# Editing a minibinder against a cyanobacterial toxin

The target is a toxin from Cyanophyceae, possibly a single domain of it.

Target sequence: MSKEHRNVKLTLQAEEEFLEIYLYGKENWGKERAELFIIALYERFRLLCNNPEIGRKRDEFYPGCRSWIFENYVIFYQIKDTELEIIGVIHGSKDINLSR

Starting binder sequence: MEEKKKKIKQYKELARFIMRIVFDLMNEAEERGEKEVSPEFEKFIRALFKLALDILDKADELQ

Computed backbone of the complex, before any changes:
């Protein structure tokens, strides 16, 4: 059957979180490594487009939301007809705190 | 004080805007197939990506 193509789209919040991960990495790992990490993170969004249902259902975070762990971060996303919408990217330790 | 805060906000917004363009260009390339992704296009995309991050670095330096 035809492959369903989905565009990667980030919410405003996810865009801000994505860029803040770069700034954090720059201060803690150095600029070059932070740049590589951000590229790898974006590539993970692309990979999720290919198999979006592999993520864990996380309705407690946002109705219809799924999550996927990448390194020390959790990607929260929603599957739409033509988009994989990234609704958040947070450090894994904050995921535990957000469950309250 | 307020001029500095306004400039920081403008830099952050510009960085986000450029990054969104990068995402849109990548989405468009994927829609047309991977065979249209040339080494020159990849180099261009990486340059835009780096520009957005350099602008974000500028905002961070002003804080």
């Amino acid at each position: 059957m035809s492959k369903e193509h989905r565009n990667v789209k980030l919410t405003l919040q996810a865009e801000e979180e994505f860029l803040e991960i770069y700034l954090y990495g720059k201060e803690n790992w150095g600029k070059e490594r932070a740049e590589l990490f951000i590229i790898a993170l974006y590539e993970r969004f692309r990979l999720l487009c290919n198999n979006p249902e592999i993520g864990r259902k996380r309705d407690e975070f946002y109705p219809g939301c799924r999550s996927w762990i990448f390194e020390n971060y959790v990607i929260f996303y929603q599957i739409k007809d033509t988009e994989l919408e990234i609704i958040g990217v947070i450090h894994g330790s904050k995921d535990i705190n957000l469950s309250r | 004080m307020e001029e500095k805060k306004k400039k920081i906000k403008q830099y952050k917004e510009l960085a986000r805007f450029i990054m969104r363009i990068v995402f849109d260009l990548m989405n468009e390339a994927e829609e047309r197939g991977e065979k249209e992704v040339s080494p020159e296009f990849e180099k261009f995309i990486r340059a835009l990506f780096k520009l957005a991050l350099d602008i974000l670095d500028k905002a961070d330096e002003l804080q």

All structures and outcomes here come from computed predictions of the interface, and no affinity has been measured.

## Design 1

What happens to predicted binding if we make the binder edit p.Leu53Gln?

Prediction: It gets much weaker. In the starting binder, our first parent, Leu53 sits in helix 2 against target Tyr22 and Glu35. With glutamine, the binder cannot be placed reliably, so there are no new contacts to read. A polar amide is probably a poor substitute for a hydrophobic side chain beside the tyrosine ring.

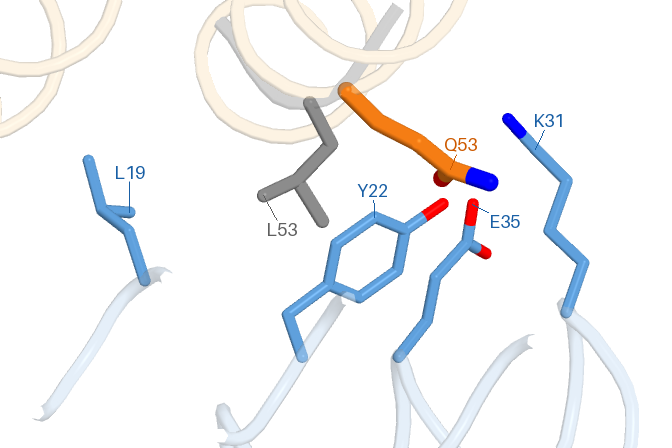
The p.Leu53Gln variant is laid onto the parent's pose near target Tyr22 and Glu35, with the old side chain gray, the new one orange and target residues blue. Only one of the repeated predictions is pictured each time, with dashes for its possible hydrogen bonds; the text goes by what most predictions agree on, which may be fewer bonds.

## Design 2

Is p.Asp57Glu expected to enhance or reduce affinity?

Prediction: Neither. Asp57, in binder helix 2, hydrogen-bonds to target Tyr22, rests against Tyr22 and Lys26, and forms salt bridges with Lys26 and Lys31. Glutamate keeps the hydrogen bond and the Lys31 bridge, and still touches Lys26 without bridging to it. Retaining the carboxylate seems to be enough. The parent keeps Asp57.

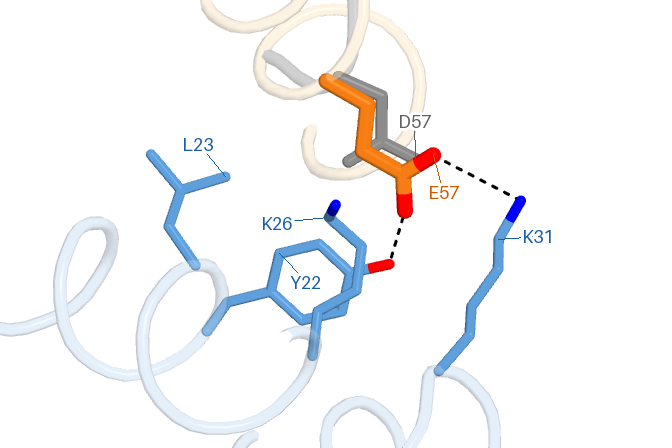
The p.Asp57Glu edit is shown with target Tyr22, Lys26 and Lys31.

## Design 3

Does the p.Asp57Ile variant lose or gain predicted affinity relative to the parent?

Prediction: It loses a great deal, and no dependable bound arrangement emerges. Isoleucine can neither hydrogen-bond to target Tyr22 nor balance the charges of Lys26 and Lys31, as aspartate does. That suggests this site needs polar chemistry. The edit is dropped.

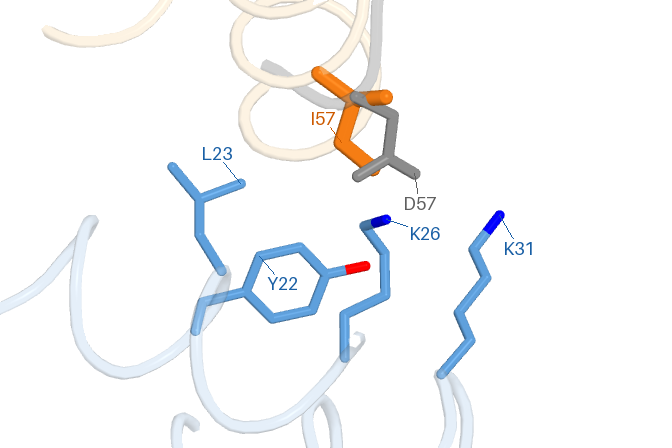
Target Tyr22, Lys26 and Lys31 surround the site of p.Asp57Ile.

## Design 4

Is modelled binding diminished in the p.Leu56Ala variant?

Prediction: No; it is greatly enhanced. Leu56, in binder helix 2, lies against target Leu19 and Leu23, whereas alanine only grazes Leu23. Elsewhere, binder Asp54 is no longer close to the like-charged target Glu35, and binder Glu31 loses its hydrogen bond to target Asn7.

These contacts do not readily explain so large a gain. Perhaps leucine crowds the interface, and the small, helix-friendly alanine lets the binder settle better. This design becomes the parent.

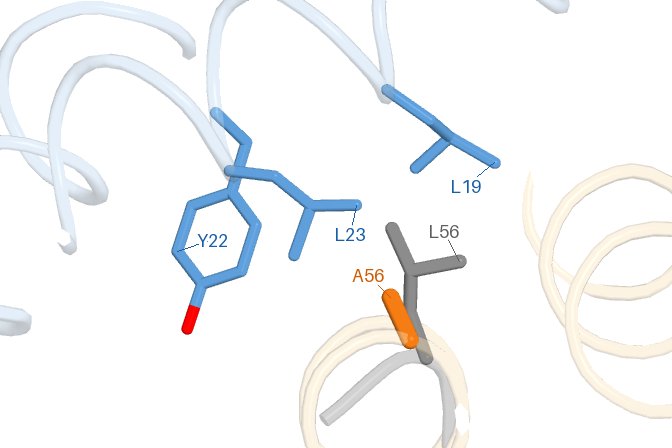
The p.Leu56Ala edit is shown opposite target Leu19, Tyr22 and Leu23.

## Design 5

Might the p.Asp57Tyr variant be expected to bind more poorly?

Prediction: Yes, far more poorly, with no trustworthy placement on the target. Tyrosine can form hydrogen bonds, but it is bulky and lacks the charge that pairs aspartate with target Lys26 and Lys31. Taken with glutamate and isoleucine, this points to a need for an acid at binder position 57. Aspartate stays.

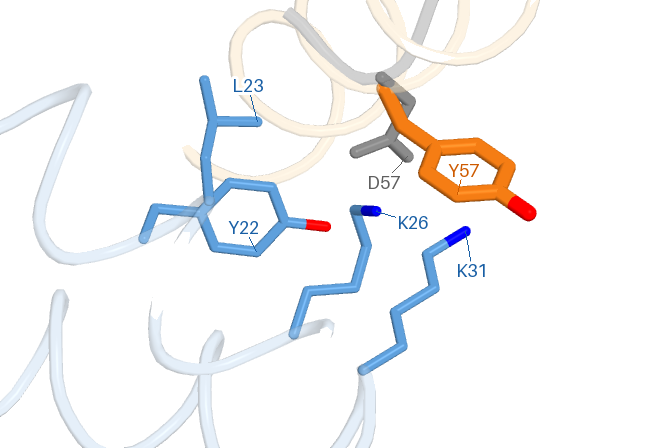
The p.Asp57Tyr edit is drawn with target Tyr22, Lys26 and Lys31.

## Design 6

Would you rate p.Met1Asp as positive, negative or null for predicted affinity?

Prediction: Null, most likely. The binder's first residue lies in a loop and makes no lasting contact with the target as either methionine or aspartate, so the new charge has no evident partner. The parent is unchanged.

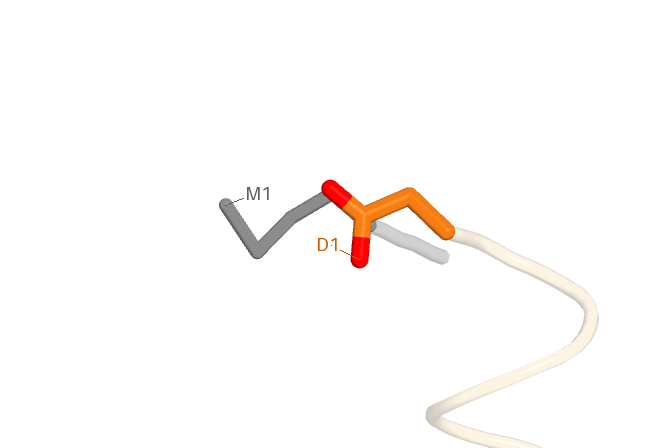
The site of p.Met1Asp has no target residue near enough to draw.

## Design 7

What happens to modelled binding if we go with p.Met26Asp?

Prediction: It improves. Met26, in binder helix 1, simply leans on target Tyr42. Aspartate keeps that contact and adds a hydrogen bond to Tyr42 and a salt bridge to target Arg46. Binder Phe49 also comes to touch target Glu35.

The likely lesson is that a tyrosine offers a hydroxyl as well as a ring, and with an arginine alongside, a carboxylate can engage both residues. This design, carrying Asp26 and Ala56, becomes the parent.

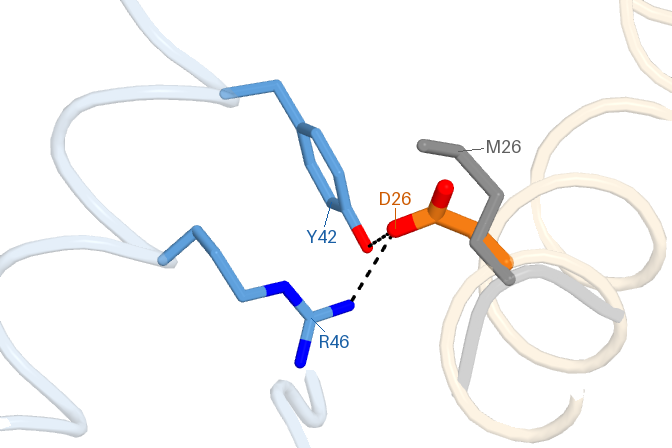
The p.Met26Asp edit is shown beside target Tyr42 and Arg46.

## Design 8

Should we expect p.Met19Val to be affinity-enhancing or affinity-reducing?

Prediction: Reducing. Met19, in binder helix 1, contacts target Phe18; valine touches Leu19 as well. Meanwhile binder Phe49 trades target Glu35 for Phe18, and binder Asp54 moves near the like charge of Glu35.

Touching more residues need not mean fitting better. Short, β-branched valine may fill the space less well than flexible methionine, and it is less suited to a helix. Met19 is retained.

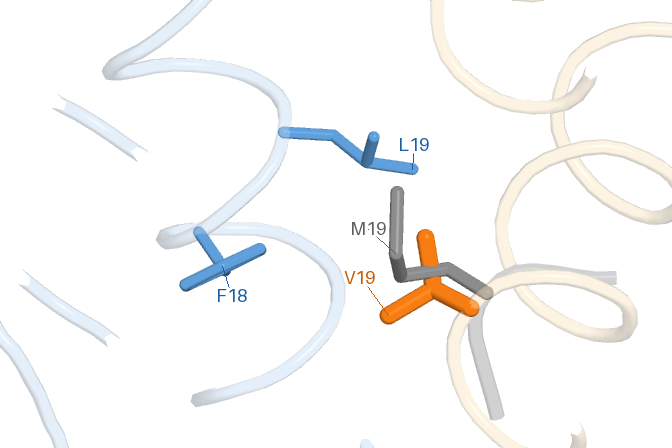
The p.Met19Val edit faces target Phe18 and Leu19.

## Design 9

Compared with the parent, does p.Lys4Arg lose or gain computed affinity?

Prediction: Neither gain nor loss. Position 4 is near the start of binder helix 1, where neither side chain engages the target consistently. The swap also preserves the positive charge, leaving little reason for a difference. It is not carried forward.

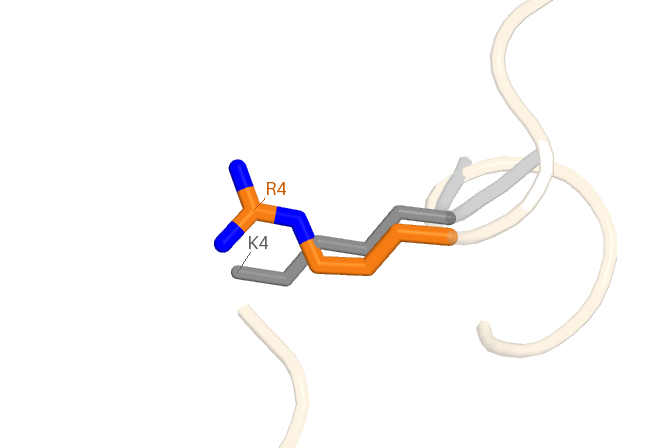
The p.Lys4Arg edit appears with no target residue close enough to show.

## Design 10

Does p.Glu30Gln diminish predicted binding to the target?

Prediction: No, it is essentially undiminished. Glu30, in binder helix 1, lies against target Arg46 without forming a salt bridge, and the similarly shaped glutamine does the same. The charge here appears dispensable, perhaps because binder Asp26 already pairs with that arginine. The parent keeps Glu30.

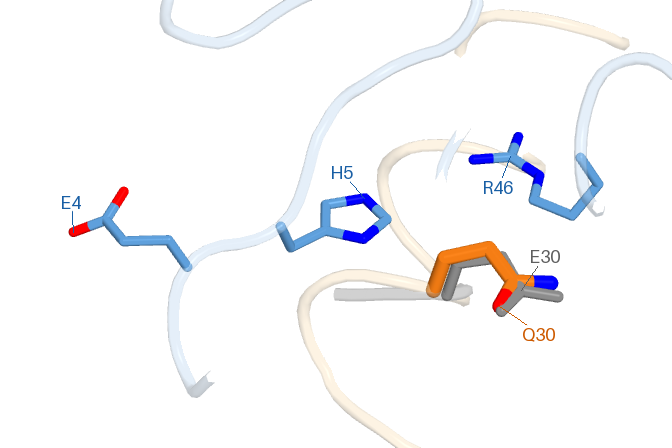
The p.Glu30Gln edit is drawn with target Glu4, His5 and Arg46.

## Design 11

Would we expect poorer binding from the p.Val37Pro variant?

Prediction: No; binding should be similar. Neither valine nor proline at this binder loop position has a persistent target contact. Proline restricts the backbone and often disrupts helices, but the loop seems to accommodate it. The parent stands.

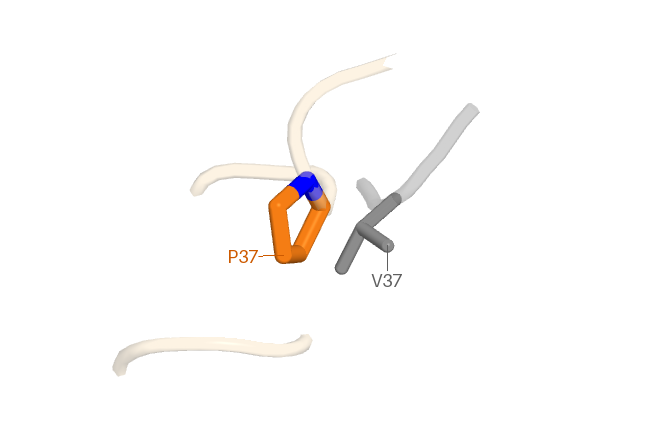
The p.Val37Pro site is shown, with the target too distant to be drawn.

## Design 12

Is p.Phe23Met positive, negative or null for modelled affinity?

Prediction: Most likely null. Phe23, in binder helix 1, nestles against target Leu10, Phe18 and Tyr42, and methionine reaches the same residues. This patch apparently accepts a large hydrophobic side chain with or without an aromatic ring. Phe23 stays in the parent.

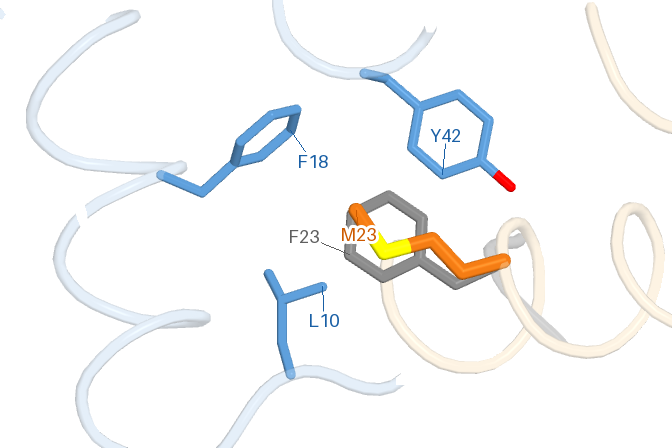
The p.Phe23Met edit sits among target Leu10, Phe18 and Tyr42.

## Design 13

How does predicted binding respond if we go with p.Leu53Tyr?

Prediction: It gets much weaker. Tyrosine touches target Tyr22, Glu35 and Ile38, just as the parent's leucine does. However, binder Phe49, a helical turn away, loses its hold on target Glu35, Ile38 and Ile39. Along helix 1, binder Lys12 and Met19 now meet target Leu19, and binder Arg16 meets target Glu16.

The larger ring may tilt the binder and lift Phe49 away. Together with the glutamine variant, this suggests that position 53 is sensitive to both size and polarity. Leucine remains.

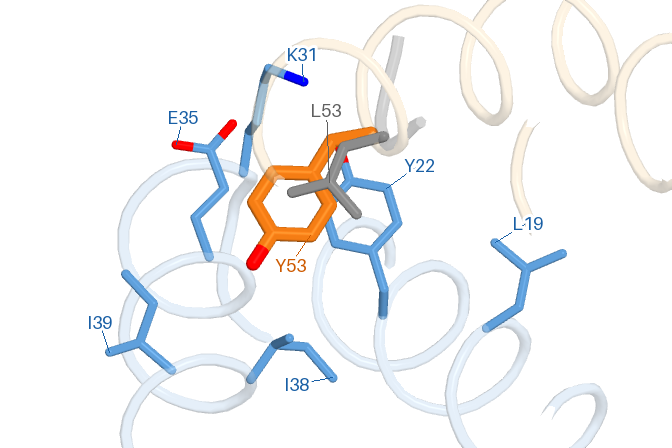
The p.Leu53Tyr edit is shown with target Tyr22, Glu35, Ile38 and Ile39.

## Design 14

Is p.Glu36Ala expected to raise or lower affinity?

Prediction: It is expected to do neither. Binder Glu36 is a loop residue with no stable target contact, and alanine makes none either, so removing the charge breaks no evident interaction. The edit is not kept.

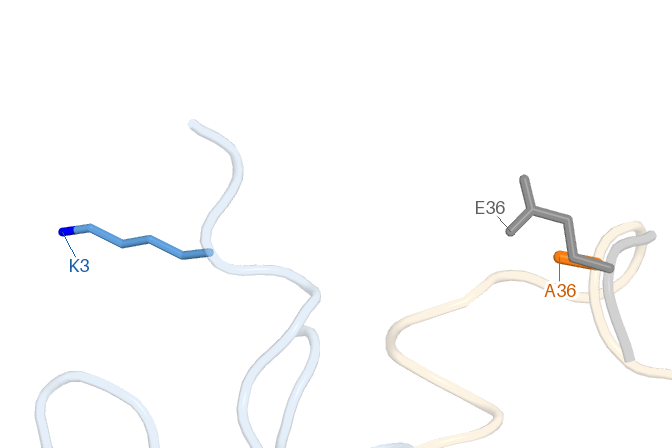
The p.Glu36Ala edit is drawn with target Lys3.

## Design 15

Can you tell whether p.Glu31Lys loses or gains predicted affinity against the parent?

Prediction: It stays about level. In the current parent, Glu31 of binder helix 1 hydrogen-bonds to target Asn7. Lysine gives up that bond and merely brushes target His5, while binder Phe49 loses touch with target Glu35. Since even a charge reversal is tolerated, the bond probably contributes little. The parent keeps Glu31.

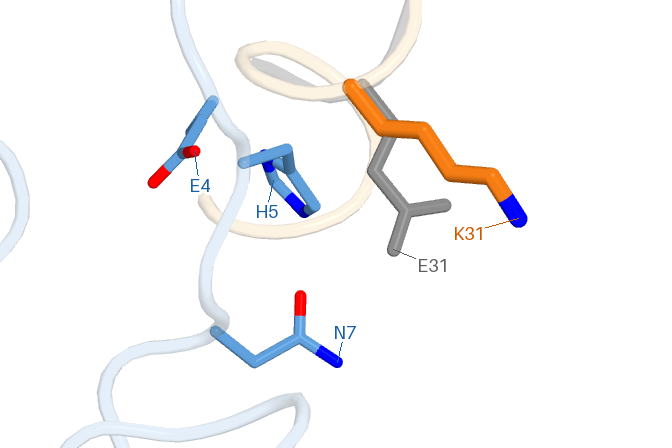
The p.Glu31Lys edit lies near target Glu4, His5 and Asn7.

## Design 16

Is computed binding diminished in the p.Asn27Leu variant?

Prediction: Yes, greatly diminished. Asn27, in binder helix 1, rests on target Asn7 and hydrogen-bonds to target Arg46 and to the backbone of Val8, a strand residue. Leucine keeps only the Asn7 contact.

Other contacts shift too: binder Arg16 leaves target Leu12, binder Glu30 forms a salt bridge with target Arg46, and binder Lys50 nears the like-charged target Lys31. Although similar in shape to asparagine, leucine cannot satisfy those hydrogen-bond partners, a plausible cause of the loss. The edit is dropped.

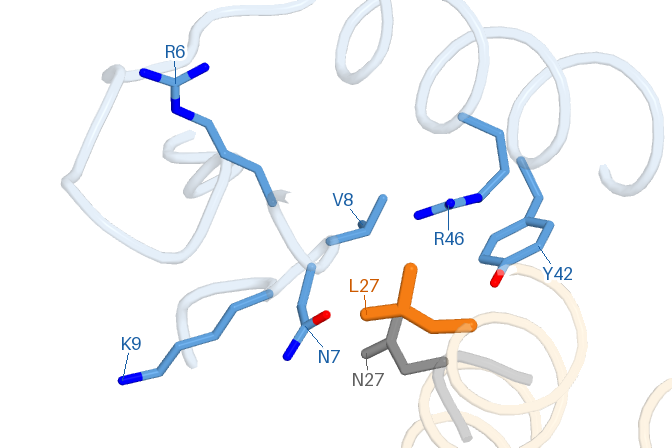
The p.Asn27Leu edit is shown with target Asn7, Val8 and Arg46.

## Design 17

Might p.Asp26Ile be expected to weaken binding?

Prediction: Yes, much poorer binding is expected. Isoleucine still touches target Tyr42, but the hydrogen bond to it and the salt bridge to target Arg46 disappear. Binder Glu30 pairs with Arg46 instead, apparently without making up the loss. Both hydrophobic residues seen at binder position 26, methionine and isoleucine, trail aspartate, which supports a role for its polar interactions. Asp26 stays.

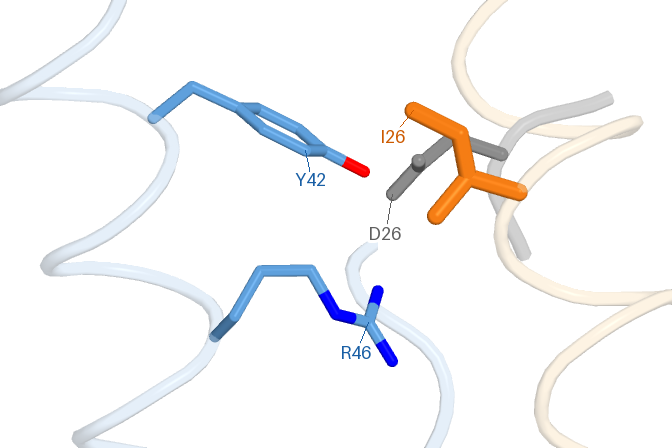
The p.Asp26Ile edit is drawn next to target Tyr42 and Arg46.

## Design 18

How would you rate p.Asn27Ile for predicted affinity: positive, negative or null?

Prediction: Strongly negative, most likely. Isoleucine lies against target Asn7 and Val8 but forms neither of asparagine's hydrogen bonds. As with leucine, binder Glu30 bridges to target Arg46 and binder Arg16 loses target Leu12. Covering the strand with hydrocarbon seems no substitute for bonding to its backbone. The parent is unchanged.

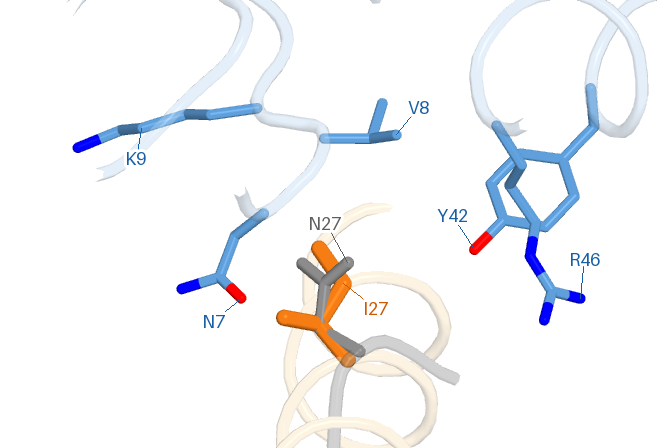
The p.Asn27Ile edit is shown beside target Asn7, Val8 and Arg46.

## Design 19

What becomes of modelled binding if we go with p.Asn27Asp?

Prediction: It gets much weaker. Aspartate keeps the contact with target Asn7 and the hydrogen bond to the Val8 backbone, and now forms a salt bridge with Arg46. Elsewhere, binder Phe49 loses target Glu35, while binder Asp54 approaches that residue's like charge.

The local contacts do not explain the drop. Asparagine's amide both donates and accepts hydrogen bonds, which none of its three replacements can do, and another acid beside binder Asp26 and Glu30 may also crowd negative charge. Asn27 is retained.

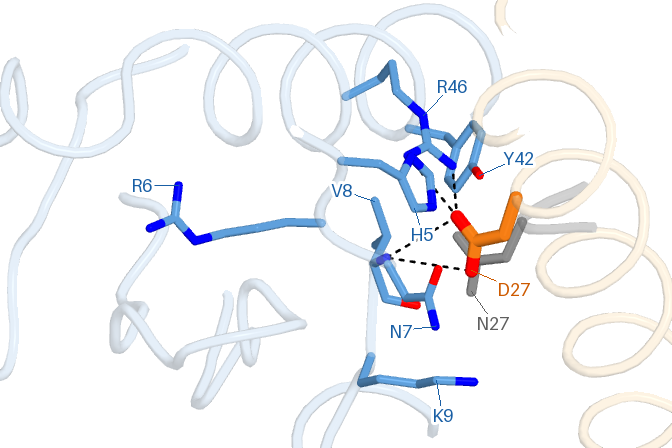
The p.Asn27Asp edit is drawn with target Asn7, Val8, Tyr42 and Arg46.

## What the target wants from a binder

The best design overall is design 7, which carries p.Leu56Ala and p.Met26Asp. It has a confidently modelled interface and is predicted to bind far better than the starting binder.

Final binder sequence: MEEKKKKIKQYKELARFIMRIVFDLDNEAEERGEKEVSPEFEKFIRALFKLALDIADKADELQ

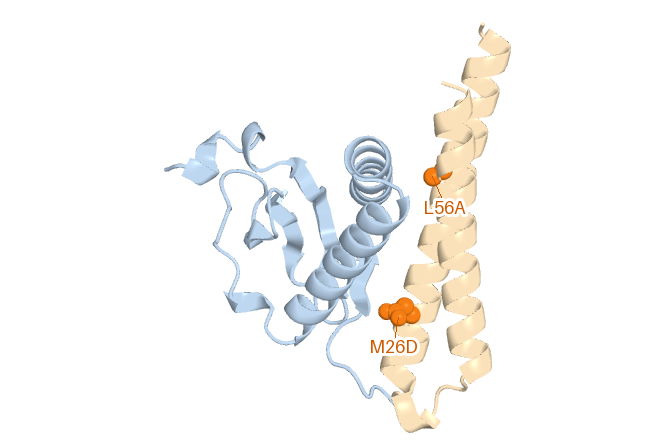
The final complex is shown with the target pale blue, the binder pale orange and the changed side chains, Asp26 and Ala56, as orange spheres.

The predictions favor hydrophobic side chains of the right size, flanked by closely matched polar ones. On binder helix 1, they prefer methionine to valine at position 19, against target Phe18, and accept phenylalanine or methionine at 23, against target Leu10, Phe18 and Tyr42. On helix 2, they favor leucine at 53, beside target Tyr22 and Ile38, and a small alanine at 56, opposite target Leu23. Binder Phe49 covers target Ile38 and Ile39, and binder Arg16 and Arg20 pair with target Glu15, though these positions go untested.

Among the polar sites, the predictions favor aspartate at binder position 26 for target Tyr42 and Arg46, asparagine at 27 for the target's Val8 backbone and Arg46, and either acid at 57 for target Tyr22, Lys26 and Lys31. The edits at binder positions 1, 4, 30, 31, 36 and 37 make little predicted difference.

The predictions argue against hydrophobic replacements at binder positions 26, 27 and 57, an acid at 27, glutamine or tyrosine at 53, and the bulk of leucine at 56.